# Editing a minibinder against a bacterial DUF1428 protein

The target was a bacterial DUF1428 domain-containing protein.

Target sequence: MTYIDGFLTPVPVAMKKRYLEHARTTALVFRSHGALAVMENWGDDLPDGDATSIRKAVLCREDETVCLAWVVWPDKQTRDAALMKVFTDPKLSRDQNPAPYDGKRLIRGGFQTVVFESAEVG

Starting binder: SPLTKEELVEVIRPMAKEIDRKYQAEHGEKKDQQEILYLAAKEYFEQNPELYTEEQMQRILQIFEDGQFQISLRDLANFLLQAVEENQQ

Predicted complex (target, then binder):
């Protein structure tokens, strides 16, 4: 069963181009260490909500949006073995791949896939 | 037999709690969780110098010093365990 690392990142809208460059490099490094897929999504329609919202979860500012990303691993064992290698990969160091966002407001976690349904269209 | 990840979490957790307690007592404010985990990792290496090479210690500590990724207590335990397993091949 697949395993997912999920990320919510508040990103200044003005920094979209730099974020895409940063995210692409990050995604390629995850893939090089055994991830099956990486998807990066730029916030478009983020409802305000009452008790909570995606924007509230990351203390998103007026000039920011939220990016939703996930990394698909074949299993948790592969993910656990790879994570330190990704986090210490020189290509992702602050010098080589500077983040154009406040990393302290990024939230993330690991998730076991429990339901997977997909379209079966030819 | 070597510690499991869960056992290592329960070794590090009280270290982190004591660091947090001492900081609050000395400074009257909460310390950043990543800084607490960084100091806990350093203390753990000081208590277990025979388990890790200098290169392994620096590699793990660099995650905190670089700051590109925020890690959890479980992530730290995973990395500490993986480094020990690397030495055993």
């Amino acid at each position: 069963m697949t395993y997912i690392d999920g990320f919510l990142t508040p990103v200044p809208v003005a920094m979209k181009k730099r974020y895409l460059e940063h995210a692409r490099t990050t995604a390629l490094v995850f893939r090089s260490h055994g991830a099956l897929a990486v998807m990066e999504n730029w916030g478009d329609d983020l409802p305000d909500g009452d008790a909570t919202s995606i924007r509230k979860a990351v203390l998103c500012r007026e000039d920011e949006t939220v990016c939703l990303a996930w990394v698909v691993w074949p299993d948790k064992q592969t993910r656990d073995a790879a994570l330190m290698k990704v986090f210490t990969d020189p290509k992702l160091s602050r010098d080589q791949n500077p983040a154009p966002y406040d990393g302290k407001r990024l939230i993330r976690g690991g998730f076991q896939t429990v339901v997977f349904e997909s379209a079966e269209v030819g | 037999s070597p510690l499991t990840k869960e056992e290592l979490v329960e070794v590090i957790r009280p270290m982190a709690k004591e660091i947090d307690r001492k900081y609050q007592a000395e400074h009257g404010e909460k310390k950043d969780q990543q800084e607490i985990l960084y100091l806990a990792a350093k203390e753990y290496f000081e208590q277990n110098p025979e388990l890790y090479t200098e290169e392994q210690m620096q590699r793990i500590l660099q995650i905190f010093e670089d700051g590109q990724f925020q890690i959890s207590l479980r992530d730290l335990a995973n990395f500490l365990l993986q480094a020990v397993e690397e030495n055993q091949q």

All structures and binding effects here were computed, not measured, and may be mistaken.

## Round 1: D75E/L81A

With D75E/L81A, computed binding went up. In the binder's fourth helix, D75 had formed a salt bridge with target R108. The longer glutamate kept it, added another to target R79 and touched target L83, though it also came near the like charge of target D5. Binder position 81 had no steady contact before or after.

Nearby, binder F69 gained contact with target F7 and R108. Glutamate's extra reach is a plausible reason for the gain, although the edits were not tested separately. Both entered the running best.

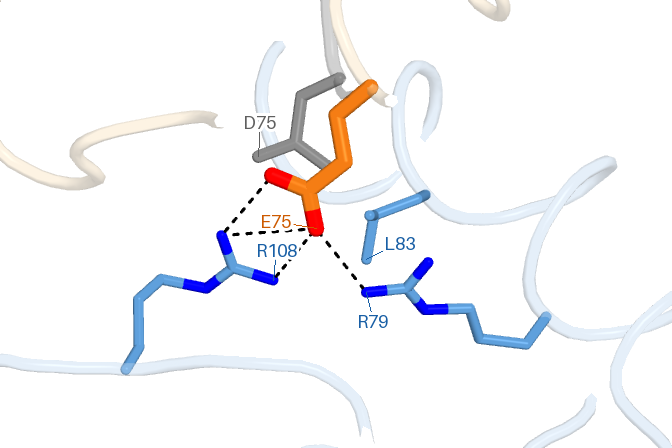
D75E beside target R79, L83 and R108, with the old side chain in gray, the new one in orange and target residues in blue. The close-ups each come from a single predicted structure, whose polar contacts are dashed; the description keeps to bonds found in a majority of the models.

## Round 2: R59Y/I60W/N78H

R59Y/I60W/N78H was predicted to weaken binding sharply. In the binder's third helix, Y59 kept the hydrogen bond to target T88, and W60 lay against target M84 as isoleucine had. Binder H78 touched target D80 but lacked asparagine's hydrogen bond to its backbone. The bulky rings may have fitted poorly, but these modest contact changes hardly explain so large a drop.

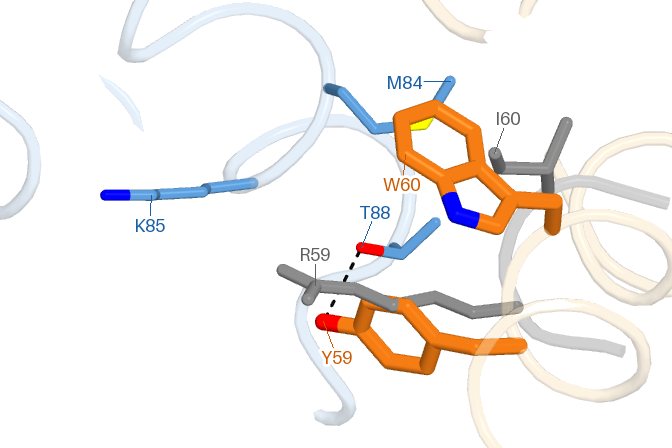
R59Y and I60W with target M84, K85 and T88.

## Round 3: I71L/F79H/Q82L

Computed binding fell steeply with I71L/F79H/Q82L. Binder F79, in the fourth helix, had covered a hydrophobic patch formed by target L83, M84 and F87. The smaller, more polar histidine no longer reached F87. Binder Q82L gave up a hydrogen bond to the backbone of target A81, while binder L71 still met target F87. Poorer coverage of the patch probably contributed.

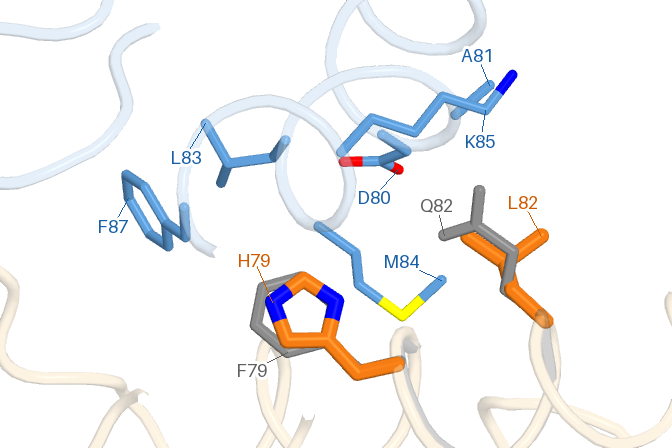
F79H and Q82L near target D80, A81, L83, M84 and F87.

## Round 4: Y38K/D66N/Q70E/N78F

Y38K/D66N/Q70E/N78F was predicted to strengthen binding. At the end of the binder's third helix, D66 had used its backbone to bond with target R94. N66 instead hydrogen-bonded to the backbones of target F87 and D89 and rested against T88 and S93. An amide can donate hydrogen bonds to backbone carbonyls, which a charged aspartate cannot.

In the following binder loop, E70 formed a salt bridge with target K104, as did binder D32 from another loop. Binder F78 leaned on target D80 in place of a hydrogen bond, and binder K5 lost its salt bridge to that residue. Binder position 38 made no steady contact. The new polar pairings may have outweighed the losses, though no single edit can take the credit. All four were carried forward.

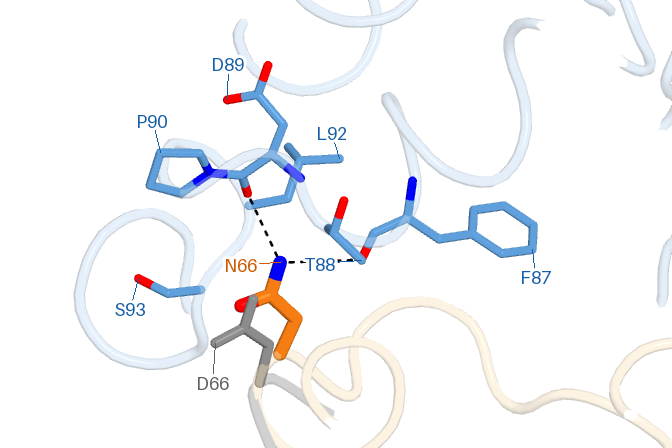
D66N, with the old binder laid onto the new pose, among target F87, T88, D89 and S93.

## Round 5: I71L/E75Q

I71L/E75Q sent computed binding far down. Binder L71 still touched target F87, but neutral Q75 offered target R108 only a hydrogen bond where glutamate had made a salt bridge. Binder N66 also lost its bond to the backbone of target F87. The missing charge is a likely cause, although leucine's different branching may have mattered too.

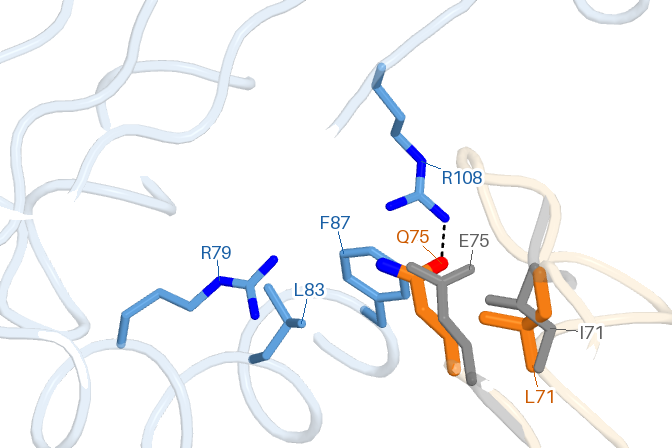
I71L and E75Q with target R79, L83, F87 and R108.

## Round 6: Q62Y/F64Y/E70Q/I71W

A large drop in computed binding followed Q62Y/F64Y/E70Q/I71W. Binder Q70 stayed against target K104 without the salt bridge, and the much larger W71 touched target R108 as well as F87. In the binder's third helix, Y62 kept contact with target T88, Y64 had no steady partner, and N66 lost its bonds to the target backbone. Tryptophan's added surface apparently could not make up for the lost polar contacts.

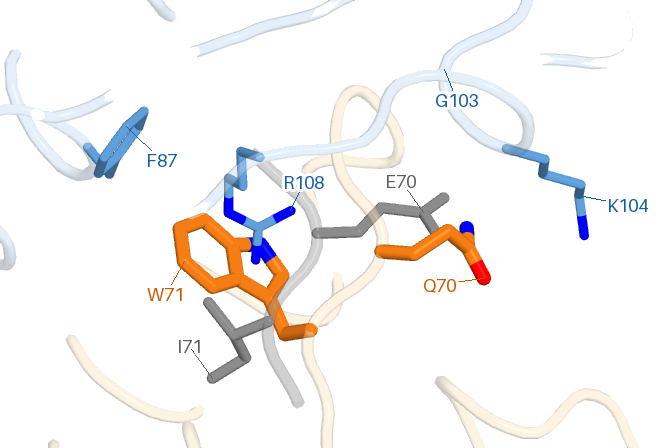
E70Q and I71W beside target F87, K104 and R108.

## Round 7: I63T/E65I/N66S/E70M

I63T/E65I/N66S/E70M was predicted to weaken binding greatly. Binder T63 lost isoleucine's contact with target F87, and I65 lost a backbone hydrogen bond to target R94. Binder S66 only grazed the target loop, perhaps too short to reproduce asparagine's bonds. Uncharged M70 kept its backbone bond to target R108 but let go of K104. Every edit removed something, so the blame cannot be assigned to one.

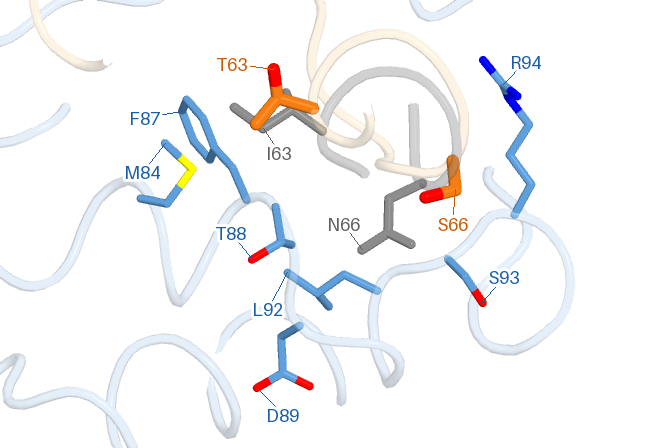
N66S and I63T near target M84, F87, T88, D89 and S93.

## Round 8: I71Q/E75Y

Computed binding went down heavily with I71Q/E75Y. Binder Q71 exchanged hydrophobic contact with target F87 for a hydrogen bond to the backbone of target L106. Binder Y75 lay against target F87 and hydrogen-bonded to R108, but could not supply a salt bridge. The binder also shifted on the target, and its D32 parted from target K104. The new contacts seem to have belonged to a less favorable arrangement.

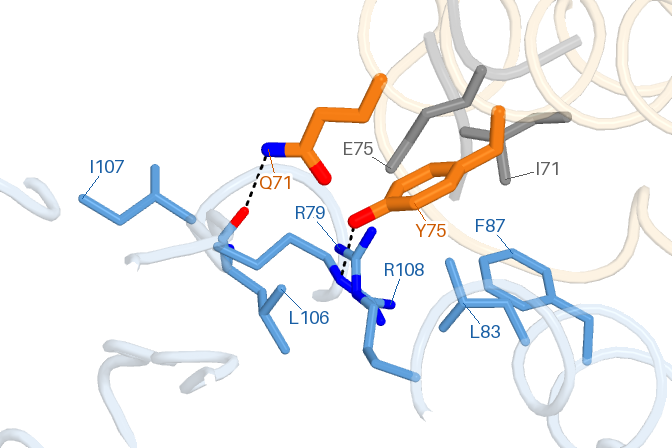
E75Y and I71Q with target F87, L106 and R108.

## Round 9: E65R/F69L

E65R/F69L brought a steep fall in computed binding. The binder's loop residue F69 had nestled among target F7, T26, F30 and F87, a largely aromatic pocket. Leucine reached only target F87 and L106, suggesting that it filled the space less well than a flat ring. Binder R65 lost the backbone bond to target R94, and binder Q68 lost its hold on target H22 and N97.

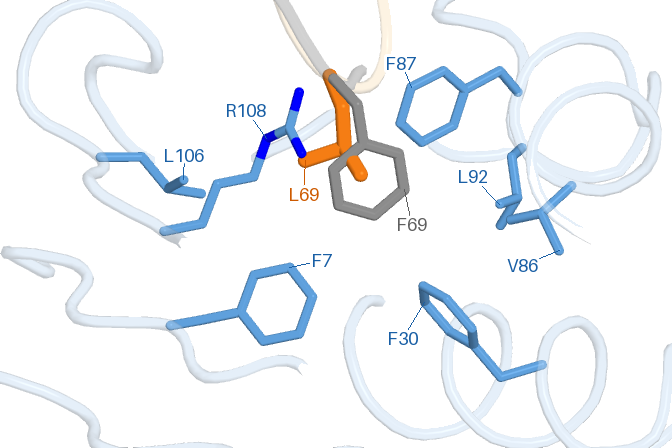
F69L among target F7, F30, F87 and L106.

## Round 10: R59K/F69L

With R59K/F69L, computed binding went down, though less than in the previous round. Binder L69 again met target F87 and L106 while missing the rest of the pocket. Binder K59 kept contact with target M84 and added T88, and binder Q68 found hydrogen bonds to the backbones of target L92 and S93. Seeing F69L lose with different partners suggests that the ring mattered, while the accompanying edit influenced the size of the loss.

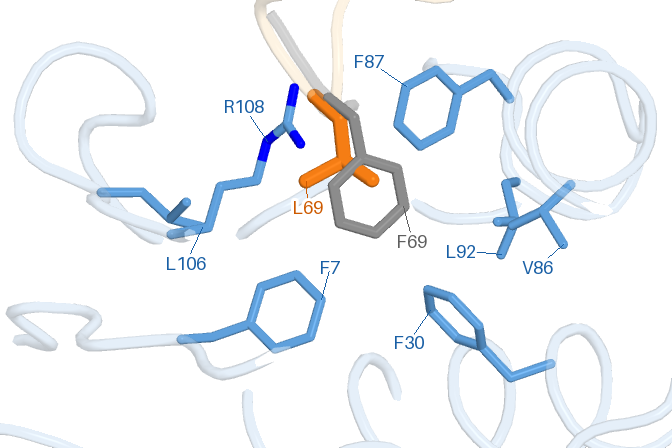
F69L with target F7, F30, F87, L92 and L106.

## Round 11: F64L/E75D/F79Y

F64L/E75D/F79Y was predicted to weaken binding substantially. Binder D75 still paired with target R108, and position 64 lost only a glancing contact with target R94. Binder Y79 stayed on target M84 and F87 but left L83, while binder N66 lost its bond to the backbone of target F87. As with histidine earlier, a polar group at position 79 may have suited the hydrophobic patch poorly.

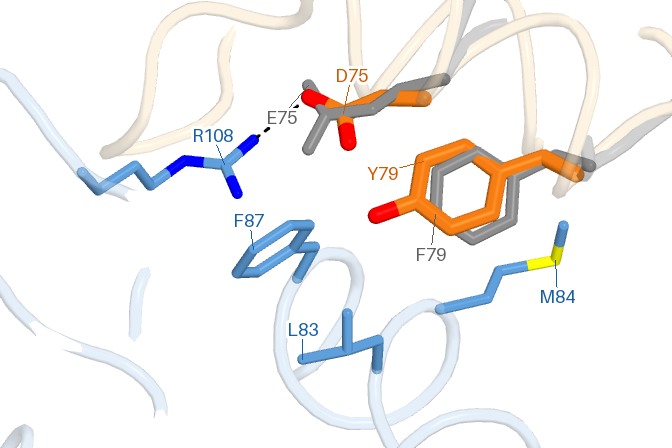
F79Y and E75D beside target L83, M84, F87 and R108.

## Round 12: I19L/Q68W/E75T/F78N

Computed binding dropped sharply after I19L/Q68W/E75T/F78N. In the binder loop, Q68 had hydrogen-bonded to target H22, T26 and N97. Tryptophan remained against target H22 and L92 but made none of those bonds, probably because it cannot mimic a flexible amide that both donates and accepts. Binder T75 reduced the salt bridge with target R108 to a hydrogen bond, and N78 lost contact with target D80. Binder position 19 had no steady contact either way.

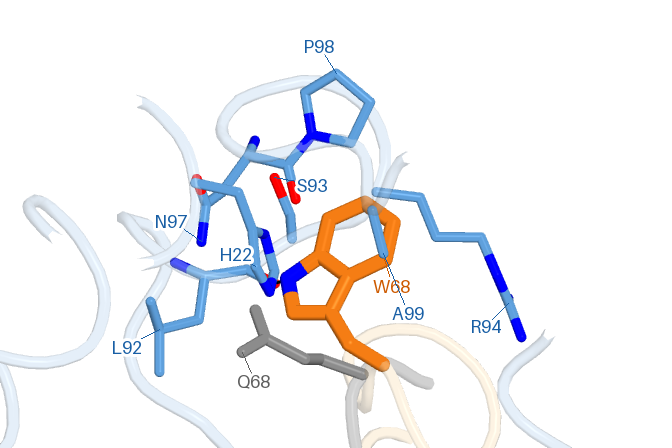
Q68W near target H22, L92 and N97.

## Round 13: H27Y/A40V/E70Q/E75D

H27Y/A40V/E70Q/E75D lowered computed binding. Binder positions 27 and 40, in the first and second helices, made no lasting target contact, and D75 preserved the salt bridge to target R108. The clearest local change was that binder Q70 lost the salt bridge to target K104. Glutamine is close to glutamate in shape, so this hints that charge mattered there, although the shorter acid at 75 may also have cost something.

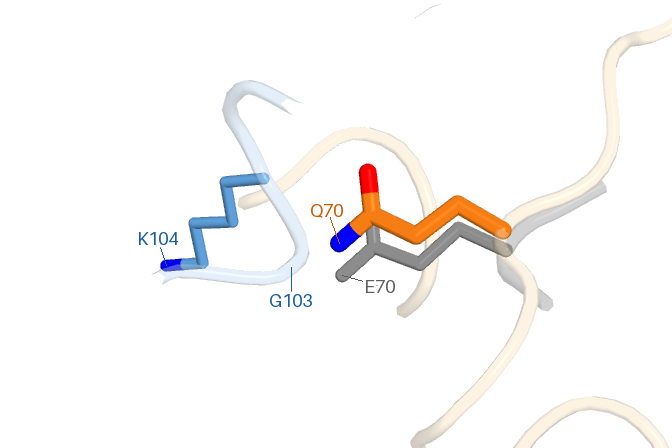
E70Q beside target G103 and K104.

## Round 14: N66D/E70D/E75P

Computed binding went far down with N66D/E70D/E75P. The binder could not be placed reliably on the target, so there were no new contacts to interpret. On chemical grounds, binder D66 lacked the donor used to bond with the target backbone, and D70 had less reach toward target K104. Proline removed the charge facing target R108 and may have disturbed the binder's fourth helix.

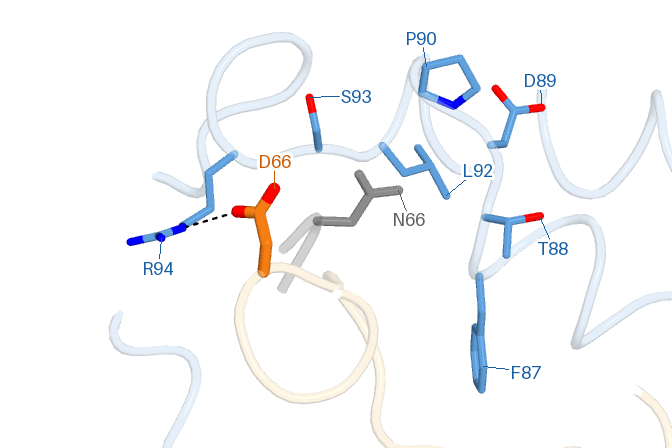
N66D with target F87, T88, D89 and S93.

## Round 15: R59F/E70R

R59F/E70R was predicted to weaken binding. Binder R70 kept the backbone bond to target R108, but set a positive charge beside target K104 where a salt bridge had been. Binder F59 left target M84 and only brushed T88. The charge reversal is a reasonable explanation, consistent with the losses in rounds that put glutamine or methionine at 70.

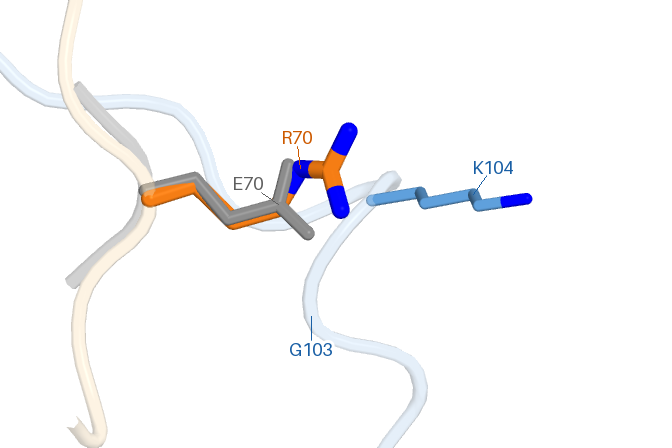
E70R next to target G103 and K104.

## Round 16: D32Q/E65T/Q68H/F79L

D32Q/E65T/Q68H/F79L drove computed binding steeply down. Binder Q32 lost the salt bridge to target K104, and T65 the backbone bond to target R94. Binder H68 bonded to the backbones of target L92 and N97, but no longer hydrogen-bonded to H22 or T26. Binder L79 touched only M84 of the target's hydrophobic patch. The whole binder shifted, possibly because several anchors had loosened together.

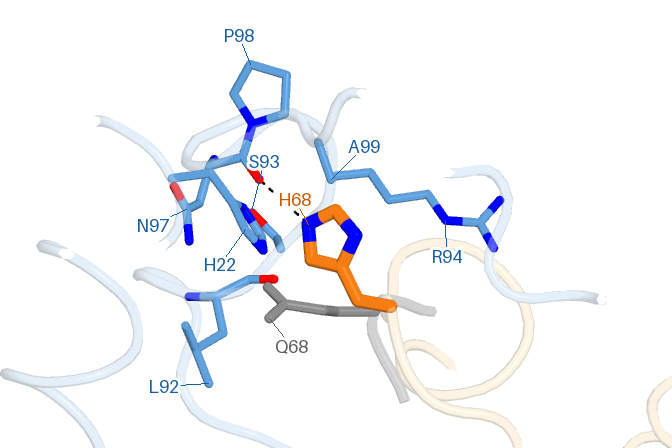
Q68H among target H22, L92, R94, N97, P98 and A99.

## Round 17: M57R/A83L/Q88E

Computed binding went up with M57R/A83L/Q88E. In the binder's fourth helix, A83 had made no steady contact, whereas the longer leucine reached target M84, a good match for a nonpolar side chain. Binder R59 and I63 meanwhile lost contact with that methionine, and binder N66 gained contact with target L92.

Binder positions 57 and 88 had no steady target partner before or after. The leucine is thus the most visible explanation, though indirect effects of the other edits remain possible. All three joined the running best.

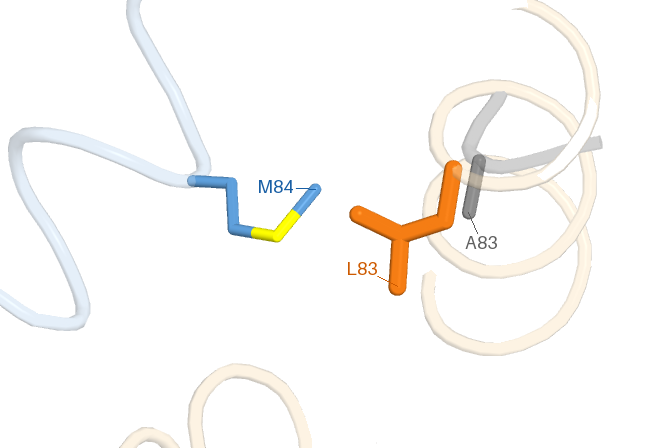
Binder A83L beside target M84.

## The final design: Y38K/M57R/D66N/Q70E/D75E/N78F/L81A/A83L/Q88E

The best design overall combined the edits of rounds 1, 4 and 17. Its computed binding was far above that of the starting binder, and its interface was predicted with confidence.

Final binder: SPLTKEELVEVIRPMAKEIDRKYQAEHGEKKDQQEILKLAAKEYFEQNPELYTEEQRQRILQIFENGQFEISLRELAFFLAQLVEENEQ

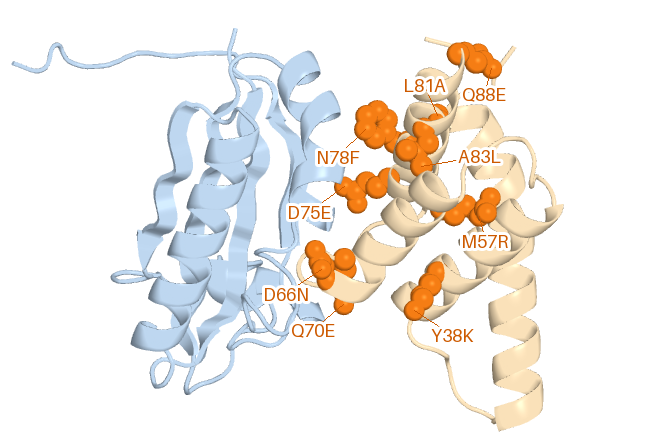
The final complex, with the target in pale blue, the binder in pale orange and side chains that differ from the start as orange spheres.

## What this target wants from a binder

Because edits always came in groups, the preferences at single positions are inferences. The predictions favored a hydrophobic center: binder F69 in the pocket of target F7, T26, F30 and F87, binder I63 and I71 against target F87, and binder F79 across target L83, M84 and F87. A leucine at binder position 83 extended this surface over target M84.

Around that center, they favored acids facing the target's basic residues, with binder D32 and E70 at target K104 and binder E75 at target R108. Amides suited the hydrogen-bonding sites, with binder N66 at the backbones of target F87 and D89, and binder Q68 at target H22, T26 and N97.

The predictions disfavored designs that removed those acidic charges, replaced either amide, exchanged binder I71, or swapped F69 or F79 for something smaller or more polar. Even mild substitutions, such as phenylalanine to tyrosine or glutamate to glutamine, appeared in designs with weaker computed binding.